Interviewer: The target is a lipocalin family protein from Flavobacterium sp., or possibly one domain of it: MKTIILVSLFFLQFQTSDLVGKWSFSKFEPSKNLDNESKAIASNAFSKFSFEFRNDATYDMNKSRKKESGTWKTEAGFIVTTNSDGFTDKIKFIQKHKDTLRLEIEAGDFIVFNRAQ

The starting design is a 64-residue minibinder: SKKEYLKRILFKFFRRIMPSLLARLARIASSPGSSAPEVVRVLEEIAELAEEFESYMRQIDAVP

Predicted complex (target, then binder):
């Protein structure tokens, strides 16, 4: 029992360390073909979001002109945030490489973030 | 059709912000000593969000 719990905590720590860092907008990956002008409108909106996940399970997020902070964790392919006002959000993510984070808006539509320096 | 798709994507994106603001209002309403300026600031943030969203809707409508 204790060994399984310790191994599970180790794997959870590994998952959170892969997400630790600063993330800035890279691109919008639409599920439908869009012309460049249409993609640029969405990309402009998405480019105003950035965030940092820290080892102490805190986060900061820039939302256009406003900042948000709180705590974060992962749950089976989801990032779960709870902000300072008590709101919890659940964001599906895919991470195939340590420096690229893909957040799902809806099935097949992703906002891609790169790890910032 | 492509315009409606893009509007839906942006709506879902902006929609993730609104519940956070509503949660702030609920916290303020349940707090002893909450003030009218705090409520006004949250309502102003909601209005700013709505104006930003409408600006993107107009930009999408303007695409040929």

Where does it sit?

Designer: Its first helix lies along the target's hydrophobic Phe28, Phe46, Phe49 and Phe87, near the acidic Asp85, Asp89 and Glu106. Its second helix and tail meet a target helix around Ile41. Every structure and outcome here is computed, with nothing measured.

Interviewer: Should I9F with E52Q be avoided?

Designer: Yes, predicted binding drops sharply. Binder Ile9 originally nestles among target Phe28, Ile105, Glu106 and Asp109, while binder Glu52 hydrogen-bonds to target Ser64. The variant cannot be placed reliably. Phenylalanine may be too bulky there, but neither swap is isolated. The starting design remains the incumbent, the best so far.

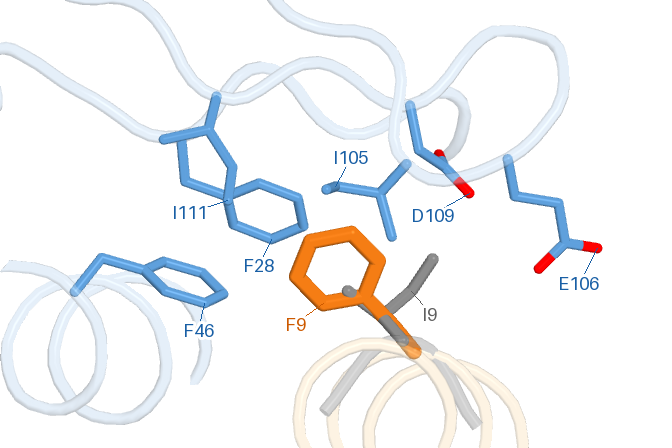
I9F, with the old side chain gray, the new one orange, and target residues including Phe28, Ile105 and Asp109 blue. Throughout, dashed lines are the polar contacts of just the one model drawn; only those that persist from model to model count as bonds in the text.

Interviewer: Does the L6Y and F13L variant gain or lose affinity against the incumbent?

Designer: It loses predicted affinity. Binder Leu6 touches target Ser38, whereas tyrosine reaches further and hydrogen-bonds to the target backbone at Lys32, Leu34 and Asp35. Leucine at binder position 13 keeps target Phe46 and Phe49 but loses Ile111. Poorer filling of that hydrophobic patch may outweigh the new bonds.

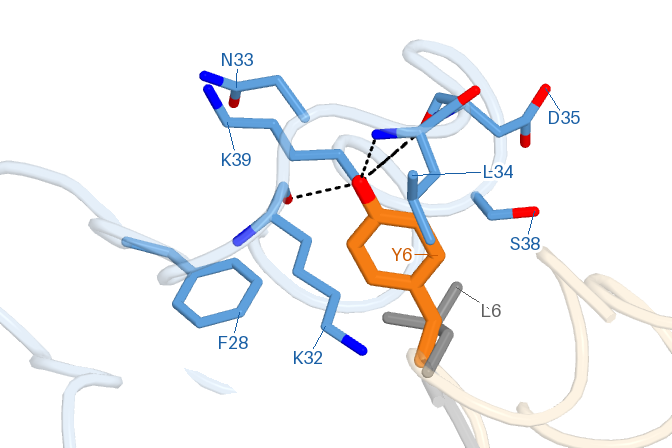
L6Y beside target Lys32, Leu34, Asp35 and Ser38.

Interviewer: Is the A23F and V63L variant a stronger binder?

Designer: Yes, it is predicted to be stronger and becomes the incumbent. Binder Ala23 hardly reaches the target, while phenylalanine lies against its Asp85, Gly86 and Phe87. In the binder's tail, Leu63 keeps valine's contact with target Glu37 and adds Ser38 and Ile41. Either larger side chain could help by covering more surface.

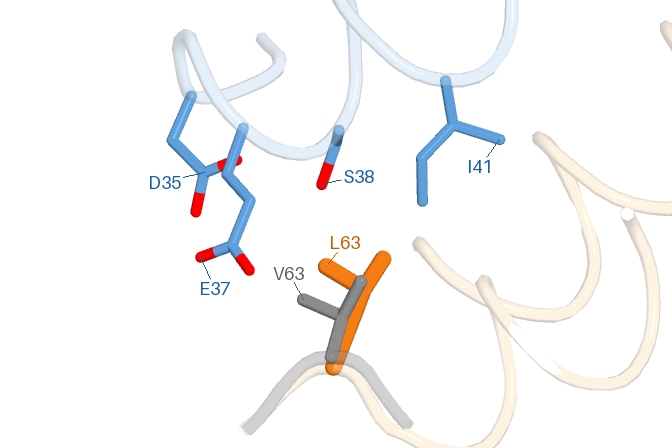
V63L beside target Glu37, Ser38 and Ile41.

Interviewer: Do E48P and Y56E give the target a stronger partner?

Designer: No, a weaker one in the prediction. Binder Tyr56 rests against target Asn44 and Ala45 and hydrogen-bonds to both and to Lys48; glutamate only grazes that helix. Proline at binder position 48 trades a salt bridge to target Lys66 for contact with Arg65, and may also distort the binder's second helix.

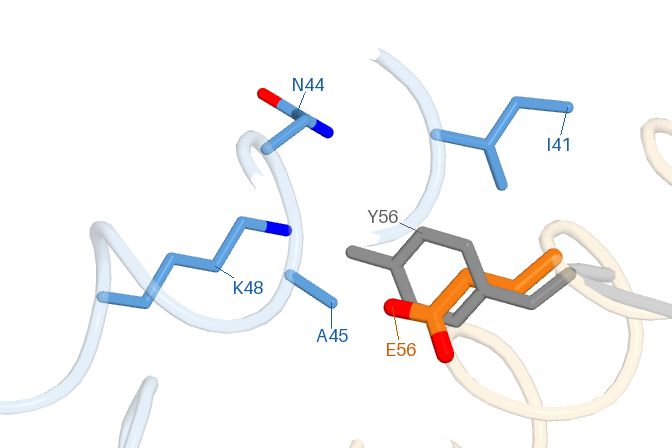
Y56E beside target Asn44, Ala45 and Lys48.

Interviewer: What's the effect of Y5F on binding?

Designer: Neutral, as modelled, so tyrosine stays. Removing its hydroxyl costs hydrogen bonds to target Ser31 and Asp109, but the ring still sits against Pro30, Lys32, Leu34 and Asp109. That suggests the ring matters more than the hydroxyl.

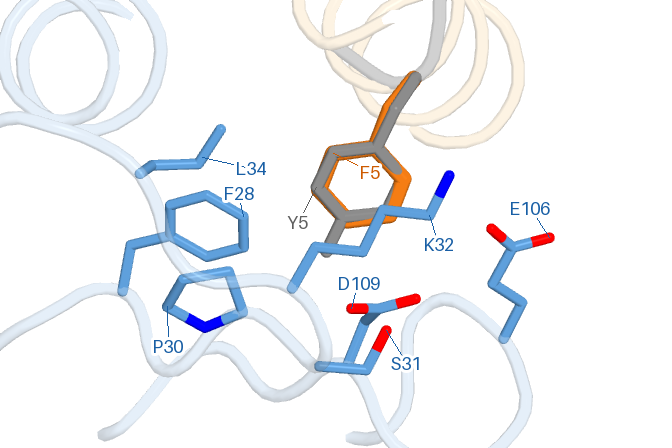
Y5F beside target Pro30, Ser31, Leu34 and Asp109.

Interviewer: How would you characterise the impact of L63Q on the bound state?

Designer: Its predicted stability is about unaltered, and leucine stays. Glutamine loses target Glu37, still touches Ile41 and hydrogen-bonds to Ser38. That bond may offset losses elsewhere, including binder Lys12's salt bridge to target Glu106.

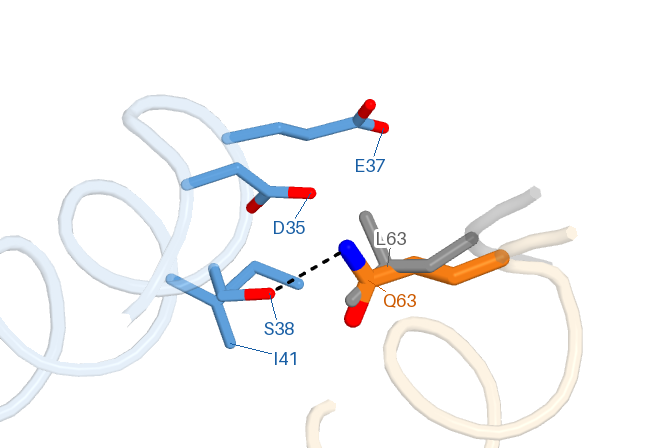
L63Q beside target Glu37, Ser38 and Ile41.

Interviewer: Should R24K with R27K be avoided?

Designer: Not necessarily; the pair is predicted to be neutral, and the incumbent stands. Both arginines' salt bridges to target Asp85 disappear, though binder Lys24 still touches it and Lys27 hydrogen-bonds to its backbone. A new bridge from binder Glu45 to target Lys66 may compensate.

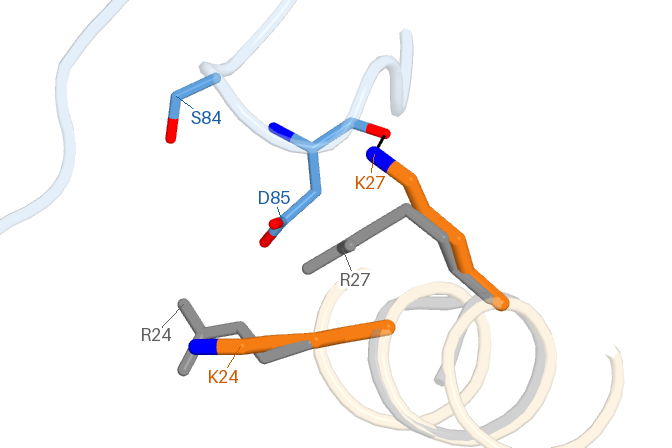
R24K and R27K beside target Ser84 and Asp85.

Interviewer: Does L10T with E52Q gain or lose affinity?

Designer: It loses computed affinity. Binder Leu10 presses against target Ala42 and Phe46, while the shorter, more polar threonine just brushes Ala42. At binder position 52, glutamine gives up a salt bridge to target Lys48 and the hydrogen bond to Ser64. Lost packing, lost charge or both could be responsible.

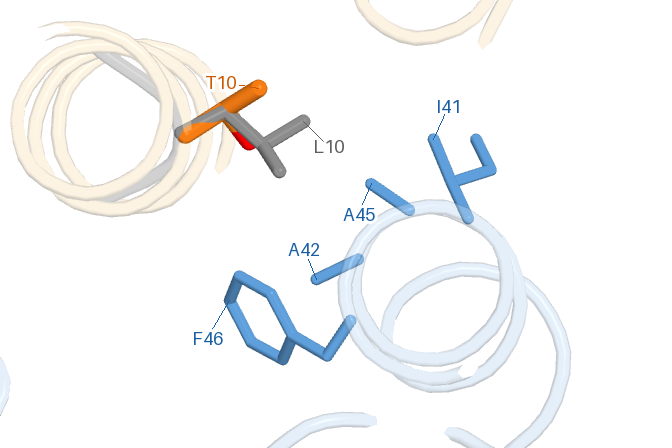
L10T beside target Ala42 and Phe46.

Interviewer: Is the P19A variant a stronger binder than the incumbent?

Designer: Yes, it is predicted to be stronger, and it is carried forward. Proline and alanine both touch target Phe87, so the contacts don't explain the gain. Alanine may steady the binder's first helix by restoring the backbone hydrogen-bond donor that proline lacks.

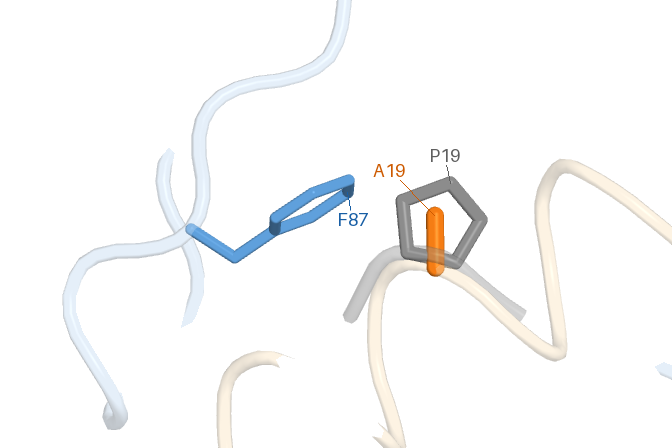
P19A beside target Phe87.

Interviewer: Do R16M and S20P give the target a stronger partner?

Designer: No, an equivalent one by prediction, so neither is kept. Binder Arg16 pairs with target Asp89 and hydrogen-bonds to the Lys90 backbone; methionine instead meets target Phe49, perhaps an even trade of polar for hydrophobic contact. Binder Pro20 touches target Phe87 as serine does, so a helical proline need not bring a net loss.

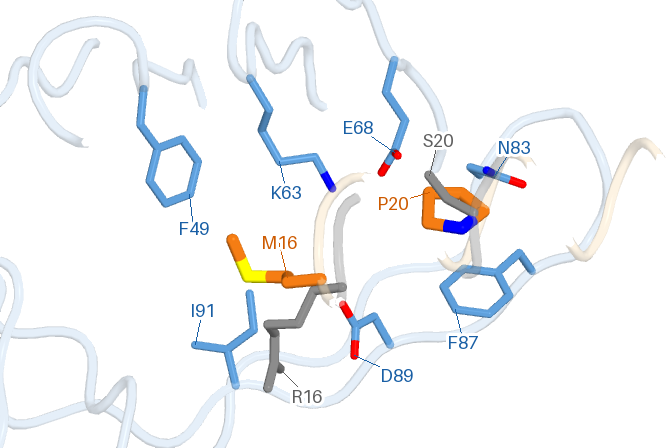
R16M and S20P beside target Phe49, Phe87 and Asp89.

Interviewer: How do E45D and E52D affect binding?

Designer: Neutrally, the prediction says, and both glutamates stay. Binder Asp45 still reaches target Lys66. Binder Asp52 keeps the incumbent's salt bridge to target Arg65 but loses Lys48 and Ser64. Keeping a negative charge near these basic residues may be enough.

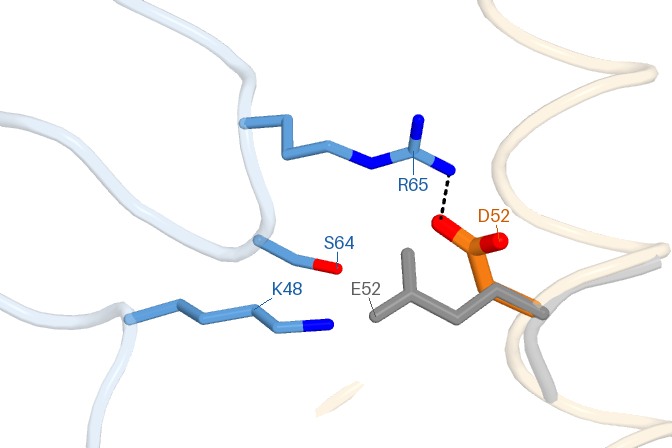
E52D beside target Lys48, Ser64 and Arg65.

Interviewer: What does R16Y do to the bound state?

Designer: Its modelled stability is much the same, so arginine stays. Tyrosine gives up the salt bridge to target Asp89 but lies against Phe49, Lys63, Asp89 and Ile91, and its backbone hydrogen-bonds to Lys63. As with methionine, packing seems able to replace charge pairing.

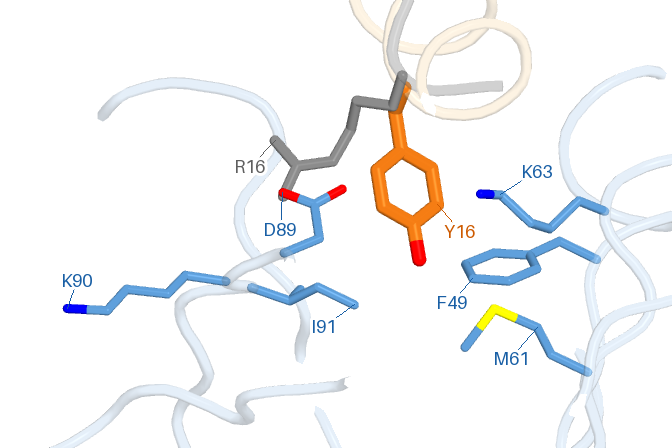
R16Y beside target Phe49, Lys63, Asp89 and Ile91.

Interviewer: Should I17Q with P37E be avoided?

Designer: No, it boosts predicted binding and becomes the incumbent. Binder Ile17 merely touches target Lys63, whereas glutamine hydrogen-bonds to it and rests against Phe49. Binder Ser20 also gains a bond to target Asn83, and binder Glu52 a salt bridge to target Lys63. Binder position 37 has no lasting target contact either way, but could influence its own helix, so the credit can't be divided.

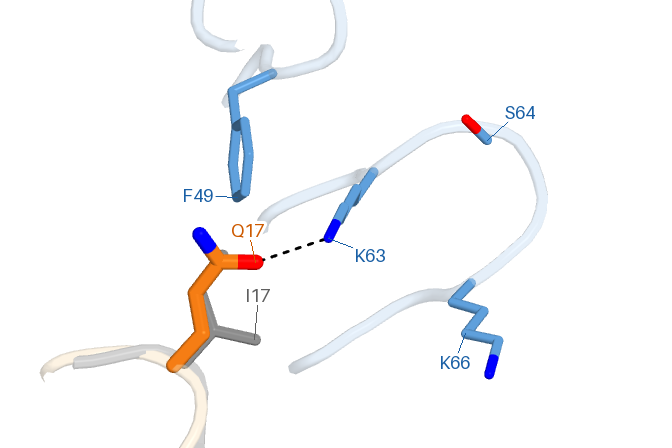
I17Q beside target Phe49 and Lys63.

Interviewer: Does R27K alone gain or lose affinity?

Designer: Neither, as computed, and arginine stays. Lysine keeps both the packing and the salt bridge with target Asp85, suggesting that either positive side chain serves.

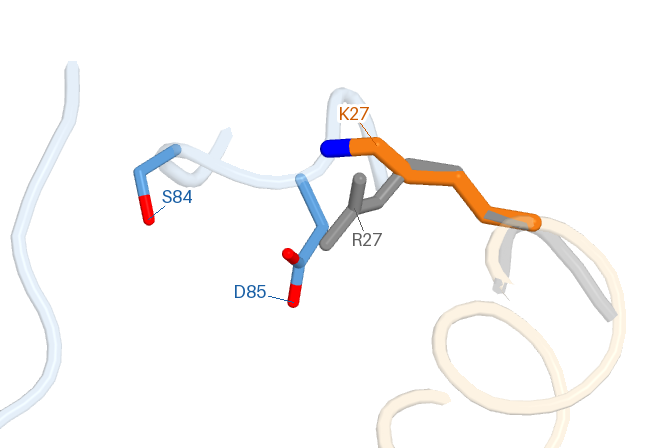
R27K beside target Ser84 and Asp85.

Interviewer: Is the S20A and I60V variant a stronger binder?

Designer: No, it is predicted to be equivalent, leaving the incumbent in place. Binder Ala20 loses serine's hydrogen bond to target Asn83 but still meets Phe87, and binder Val60 touches target Ile41 as isoleucine does. That hydrogen bond looks dispensable.

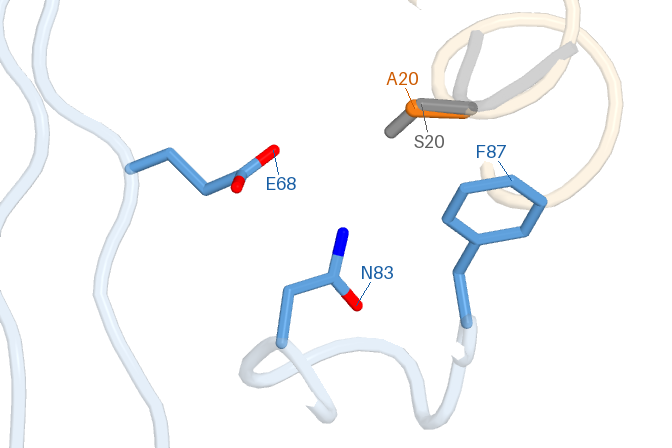
S20A beside target Asn83 and Phe87.

Interviewer: Do F23Q and R24Y give the target a stronger partner?

Designer: No, a far weaker one is predicted. Binder Gln23 still touches target Phe87 and hydrogen-bonds to the Asp85 backbone, but loses the ring's packing over Asp85 and Gly86. Binder Tyr24 touches target Asp85 without a salt bridge, and binder Gln17 loses its bond to target Lys63. Removing ring and charge together may loosen this end of the interface.

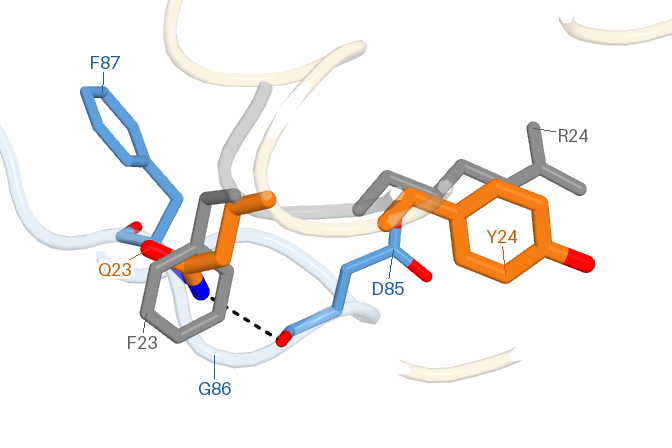
F23Q and R24Y beside target Asp85, Gly86 and Phe87.

Interviewer: What's the effect of P64K?

Designer: Neutral, by prediction, so proline stays. At the binder's tip it only skims target Glu37, and lysine finds no stable partner, so there is probably little to gain or lose.

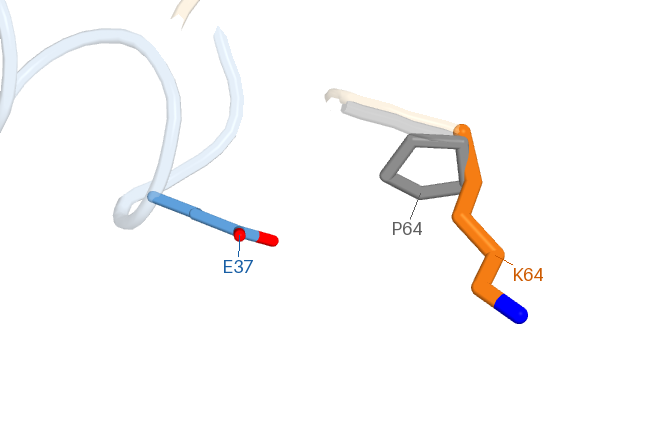
P64K beside target Glu37.

Interviewer: Which design is best overall?

Designer: The one carrying A23F, V63L, P19A, I17Q and P37E. It is predicted to bind far better than the start, with a confidently modelled interface: SKKEYLKRILFKFFRRQMASLLFRLARIASSPGSSAEEVVRVLEEIAELAEEFESYMRQIDALP

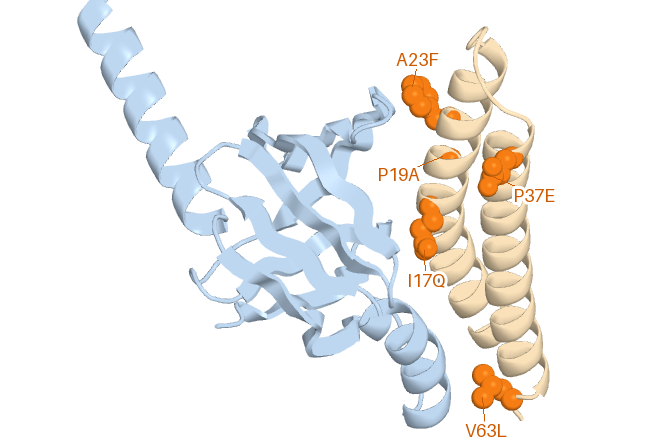
The whole final complex, with the target pale blue, the binder pale orange, and side chains that differ from the start as orange spheres.

Interviewer: What does this target want from a binder?

Designer: The predictions favor a hydrophobic face on the first helix, with binder Ile9, Leu10 and Phe13 against the target's Phe28, Phe46 and Phe49 patch, and an aromatic ring at binder position 5. Alanine over proline at 19 is the one gain traced to a single swap. Paired swaps point to binder Gln17 beside target Lys63, and binder Phe23 over target Phe87, with positive side chains at 24 and 27 facing target Asp85.

Further along the binder, they favor an acid at 52 near the target's basic residues, tyrosine at 56, and leucine or glutamine at 63 reaching target Ile41. Binder positions 16, 20 and 64 appear tolerant. They argue against enlarging 9, shrinking 10 or 13, removing the rings at 23 or 56, neutralising 24 or 52, and putting proline at 48, though each of those warnings comes from swaps made in pairs.